The starting design is a 108-residue minibinder that lays its first and fourth helices against 7-carboxy-7-deazaguanine synthase (QueE) from Hyperthermus butylicus. All structures and outcomes here reflect a computed view of the interface, with nothing measured at the bench.

Target sequence: MSRSARRKTSALNTVLRVVEVFASIQGEGPFTGTYSVFVRLAGCNLRCPFCDTRYAWSLEAGKPLGVEELVEEIARYEPSLVVITGGEPLLQRHPLNSLVEGLESLGLRVQLETNGILPAPARDEQLWRVYHVVSPKDVPVRVPGAKLHPSWVDYARATGRAWFKFLVANEQHVREVAEYVAKLGIPRSRVYIMPLTPEKLDMKELLELHSRIASLAVKWRLNFSPRLHLLVQLP

Starting binder sequence: GSLEELFEEFFEITYEMLEHIYKAMEAAKRGDEETAKKHIEEALKLSEKLLEIARKAGSPELEKLARHLHETIKEMKEAFEKGDFERAIELMWEIIETVFEIIDIIES

Here is the predicted structure of the unmutated complex.
Amino acid sequence: MSRSARRKTSALNTVLRVVEVFASIQGEGPFTGTYSVFVRLAGCNLRCPFCDTRYAWSLEAGKPLGVEELVEEIARYEPSLVVITGGEPLLQRHPLNSLVEGLESLGLRVQLETNGILPAPARDEQLWRVYHVVSPKDVPVRVPGAKLHPSWVDYARATGRAWFKFLVANEQHVREVAEYVAKLGIPRSRVYIMPLTPEKLDMKELLELHSRIASLAVKWRLNFSPRLHLLVQLP
Amino acid sequence: GSLEELFEEFFEITYEMLEHIYKAMEAAKRGDEETAKKHIEEALKLSEKLLEIARKAGSPELEKLARHLHETIKEMKEAFEKGDFERAIELMWEIIETVFEIIDIIES
């Protein structure tokens, strides 16, 4: 890196701790199938036993990257969607708002993935205008400490830019989700159920699980989320 | 259990404190010094509650981290008063790192 480039980097005080940046397909939720760039932020406030990105739990897993540098890297992929994920991205909220500002200035569409423990965006945040897929971990999977912040329901009603995605393994789990979302006043049109995939499923088992959960989604009048990237074996 | 309830309360207050830190940073970025000051003062109050809870939980490590949060937030208040936003960013990251240390201790 040239001396001039290093001085520009050191003069930038807005950084994010980033584990990885890569292009793939959004495999889950309302934007399933979209050509996306994923930005995985380091650090999580949960230790979910079913997490498939445990390497992002520690803040030390992330390298500090300047927001302007990161925006330029993302733009070079020419994504249809930028997916900000992690860990839990809202633990880096202030520099995350700066990243969103840079991405929106280029007209890039942004989706955030969050466990919903931290509050929804306020009206004066750049995050207010992006899409959010909120994945509560208190029901049905009952991860300790995983209480959904109530502001997410208000945010979803006010903006129409949040959806709620739940991991389920069976009909009892779906029943629990249905009761939970009804209690919170979350409309069915904003709710996705997604297969809770055990660690080592072969393709036949994975397809059978998808079929069962999709059938339950129809029965319970909820949206279904695949784990499409697993089905098509994409990185 | 009462210890589990103390840790749950500790997390809730830690996240509320962090929300105030972020609101203070956003206010300072736009030049709204009065709002930034109000949120920093709320964050200081919450860090004192964290110290009380750490003591009730009998955790010297959490107590040390809660004290560090309190002192770092005091430095951030001074940085805002001087208009030193670069220093405030450094202190925000120190707060974030301390929050992750707290998470690691309680989740271990």

On helix 1 of the binder, Y15 hydrogen-bonds to target N45, Y22 to the backbone of target L91, and E26 to target H94, while K29 and R30 form salt bridges with target E101 and D124. On helix 4, W93 and F100 rest against a surface that includes target L59, and D104 pairs with target R47. Each variant is built on the incumbent, the best design so far, and compared with it. Mutations always refer to the binder.

E86K with D104E is strongly disfavored by the calculation. Position 86 only grazes the target before and after, and the longer acid at 104 keeps the salt bridge to target R47. Elsewhere, binder Y22 loses contact with target H94, and binder F100 with target C44. These modest changes do not readily explain so large a penalty.

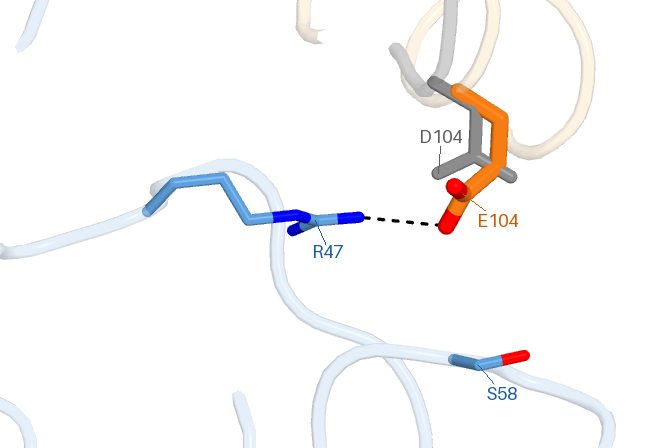
D104E beside target R47 and S58, with the old side chain in gray, the new one in orange and target residues in blue. These views use one predicted model apiece and draw its polar contacts as dashes; some don't hold up in repeat predictions, and the text doesn't count them.

F11L with E26L is probably disfavored. Neither side chain at 11 has a lasting contact with the target. Leucine at 26 cannot make the glutamate's hydrogen bond to target H94 and lies instead against target D124 and E125, and the binder shifts on the surface.

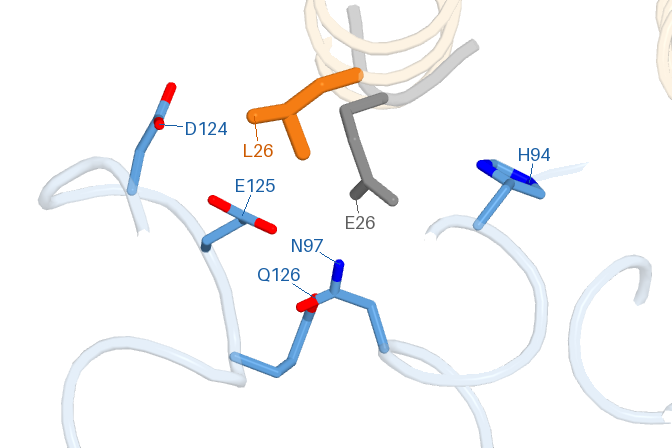
E26L among target H94, N97, D124 and E125.

The calculation favors F11L with E107Y, which becomes the incumbent. Position 11 still makes no stable contact. At 107, tyrosine leans on target R47 as the glutamate did, and adds a hydrogen bond to the backbone of target P144. A ring can lie along an arginine while its hydroxyl reaches a loop, a plausible source of the gain, although F11L may contribute.

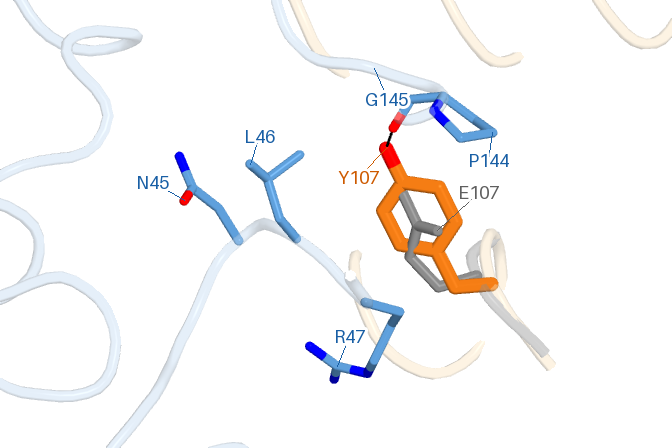
E107Y with target R47, P144 and G145.

Combining E19L with Y107E is heavily disfavored. In the incumbent, binder E19 forms a salt bridge with target R93 and touches target P119. The variant removes both that charge and the tyrosine that reaches target P144. It cannot be placed reliably on the target, so there are no new contacts to interpret.

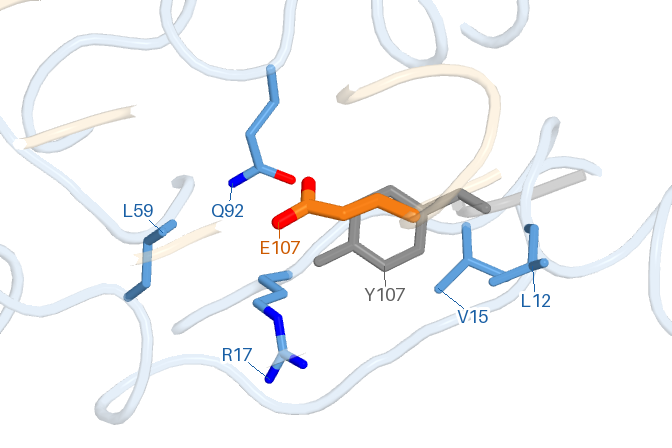
Y107E, with the old binder overlaid on the new pose near target R17, L59 and Q92.

A variant carrying E8D, E16D and Y107E is likely disfavored. Positions 8 and 16 make no persistent contact with either acid. Glutamate at 107 gives up the hydrogen bond to target P144 and only brushes that region, which may outweigh the contacts gained along helix 1.

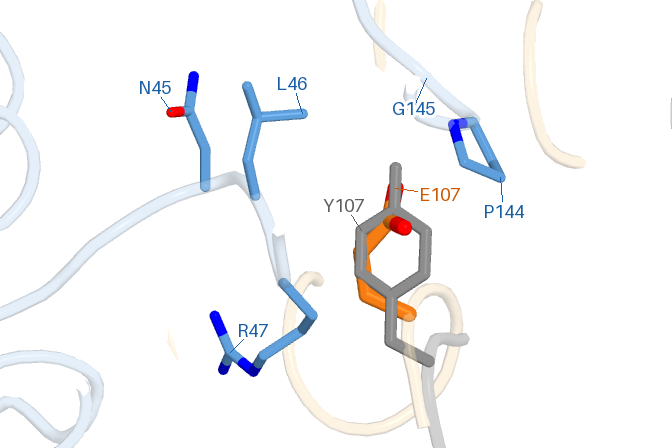
Y107E next to target N45, R47 and P144.

E19F with Y107E is disfavored by a wide margin. Again the side chains that bond to target R93 and P144 are replaced, and no dependable binding arrangement emerges. Other designs with E107 do find a position on the target, so the change at 19 probably contributes, perhaps because two polar anchors vanish together.

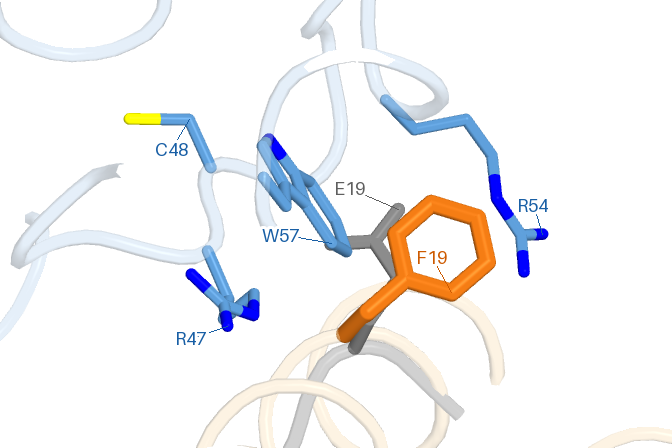
E19F, with the old binder superimposed on the new pose near target R47, R54 and W57.

The calculation also strongly disfavors D104W with Y107E. Binder D104 and Y107 both hold target R47, one by charge and one by packing. Tryptophan is bulky and cannot form the salt bridge, so this end of helix 4 may lose its grip, but the placement is too uncertain to show how.

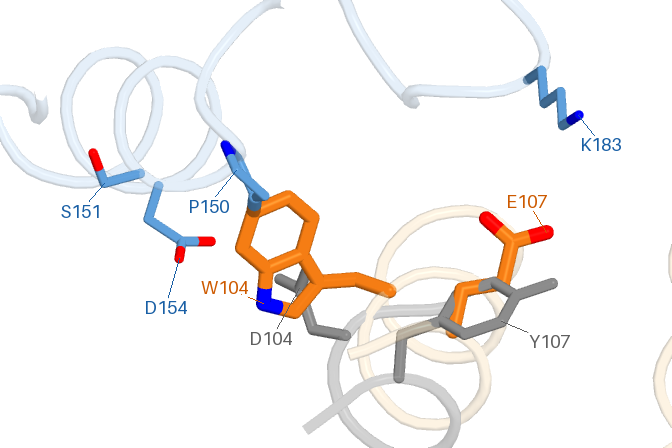
D104W and Y107E, with the old binder overlaid on the new pose near target P150, S151, D154 and K183.

E97Q with F100L is slightly favored, and both mutations are carried forward. Glutamine at 97 gives up a salt bridge to target R17. Leucine at 100 keeps the phenylalanine's contacts with target G43, C44 and L59 but no longer reaches target L91. Meanwhile binder Y15 gains a hydrogen bond to the backbone of target N45, and binder W93 and I103 settle against target L59 and R47, respectively. A smaller side chain may let the helices seat a little better despite losses at binder Y22 and K29, though the two mutations cannot be separated.

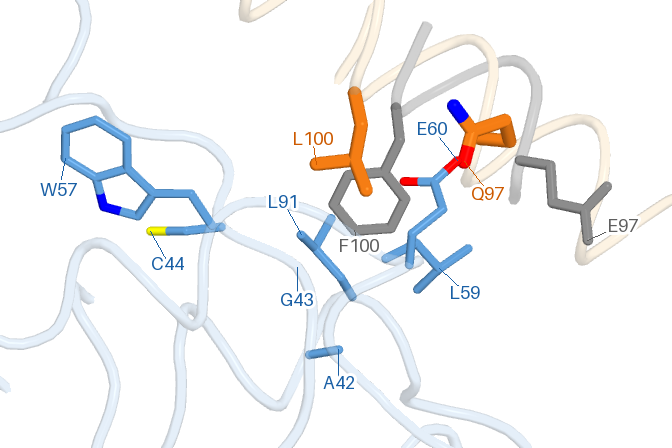
F100L and E97Q facing target G43, C44, L59, E60 and L91.

K23R with E26L leaves the calculation indifferent, so the incumbent stays. Arginine at 23 forms a salt bridge with target D124, where lysine had no regular partner. Leucine at 26 again forfeits the hydrogen bond to target H94. The two effects may cancel, or both may be small.

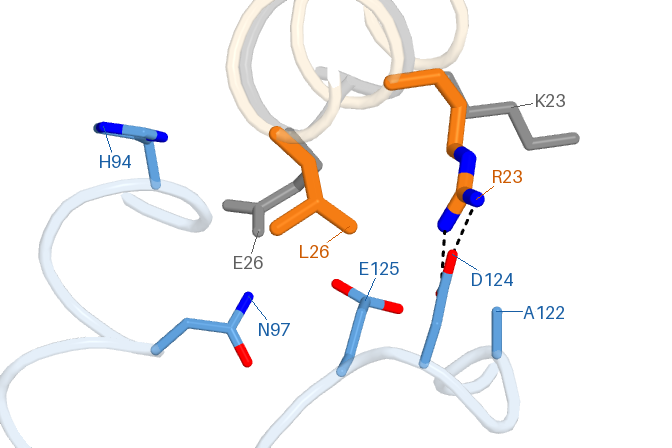
E26L and K23R near target H94, D124 and E125.

E19Y with E101R is neither favored nor disfavored, and is not kept. Tyrosine at 19 preserves the glutamate's contact with target P119 and also lies against target R93, while binder position 101 stays out of steady contact. The added packing brings no clear benefit here.

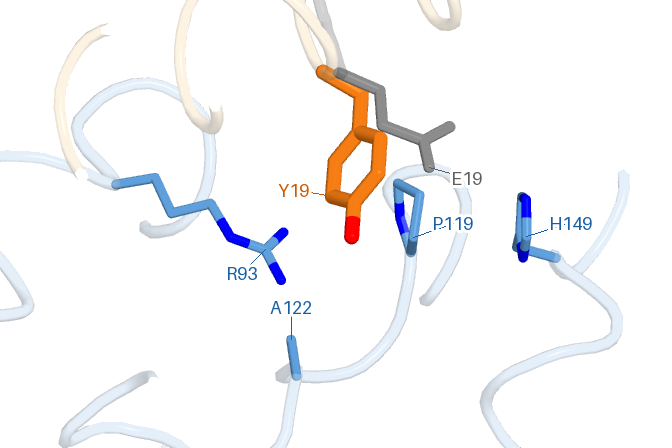
E19Y beside target R93 and P119.

K23R alone is roughly neutral, and the incumbent stands. The salt bridge to target D124 appears again. Surface ion pairs often yield little, since both charges must shed water to meet, and that may apply here.

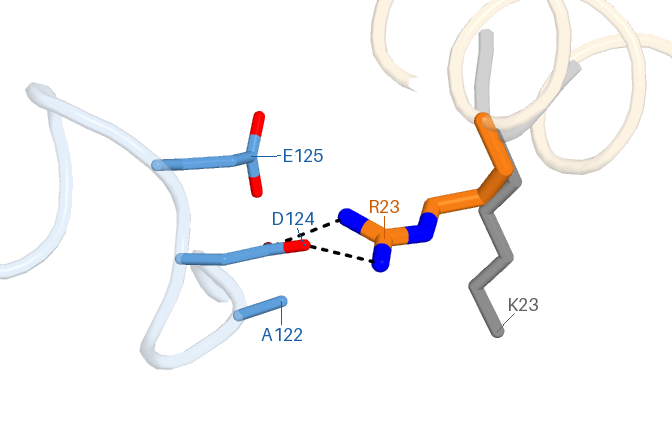
K23R with target A122, D124 and E125.

Together, Q97E, L100F and Y107W are slightly disfavored. The restored glutamate only skims target R17 and L59, and the restored phenylalanine regains target L91. Tryptophan at 107 still covers target R47 and P144, but its hydrogen bond goes to the backbone of target N45 instead of P144. Binder Y15 loses its own bond to that backbone, and binder I103 leaves target R47. Undoing the earlier pair could account for the result without any penalty from tryptophan.

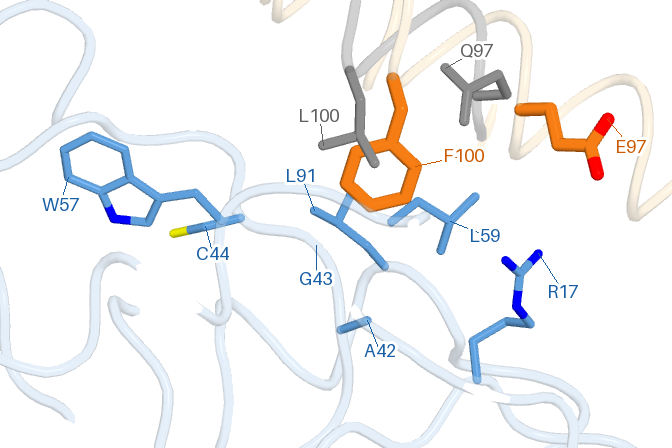
L100F and Q97E among target R17, C44, L59 and L91.

The calculation disfavors I96F with Q97Y. Both rings turn glancing contacts into fuller ones, phenylalanine with target L91 and tyrosine with target L59 and E60. However, binder Y22 trades its hydrogen bond to the target L91 backbone for other partners, and binder R30 loses its salt bridge to target D124. Extra bulk on helix 4 seems to disturb the seating of helix 1.

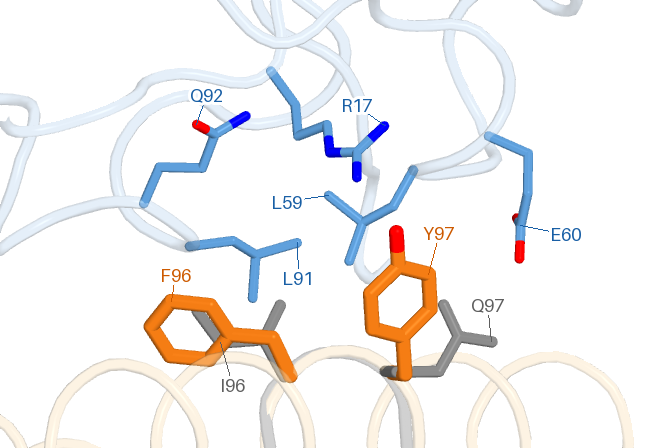
Q97Y and I96F near target L59, E60 and L91.

E19Y with K23R is slightly favored and becomes the incumbent. Tyrosine adds target R93 to the existing contact with target P119, arginine reaches target D124, and binder K29 gains a hydrogen bond to target S98. Each mutation appeared earlier in a neutral variant, so two small contributions may be adding up.

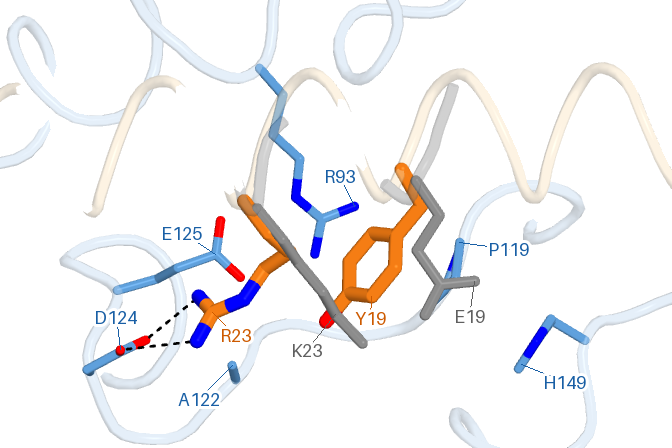
E19Y and K23R with target R93, P119 and D124.

This incumbent is the best design overall. It carries F11L, E19Y, K23R, E97Q, F100L and E107Y, has a confidently predicted interface, and is strongly favored over the start.

Final binder sequence: GSLEELFEEFLEITYEMLYHIYRAMEAAKRGDEETAKKHIEEALKLSEKLLEIARKAGSPELEKLARHLHETIKEMKEAFEKGDFERAIELMWEIIQTVLEIIDIIYS

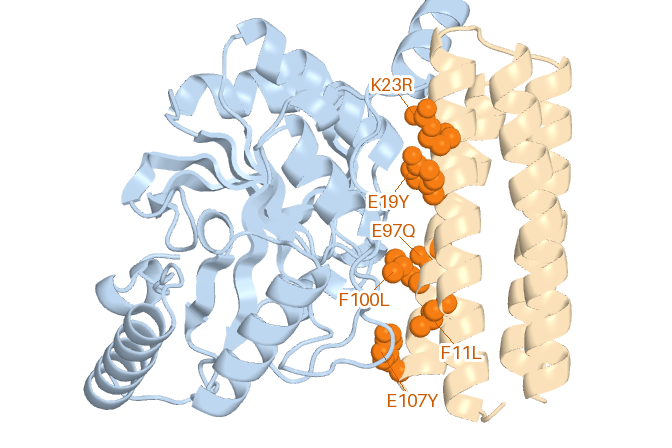
The whole final complex, with the target in pale blue, the binder in pale orange and side chains that differ from the start as orange spheres.

Against this target, the predictions favor a first helix whose tyrosines at 15 and 22 both pack and hydrogen-bond, at target N45 and L91. Binder M25 and M92 lie against target H94, and binder W93 covers the patch around target L59. These residues were never varied, so their importance is inferred from contacts alone. Tyrosine at 19 with arginine at 23 adds a little, while leucine in place of binder E26 shows no advantage.

On helix 4, the predictions favor moderate side chains near target L59, namely I96, Q97 and L100. At target R47 they favor aspartate at 104 and a tyrosine at 107 that also bonds to the neighboring loop backbone. They argue against adding rings at both 96 and 97, against E86K with D104E, and against giving up Y107 together with the acid at 19 or 104.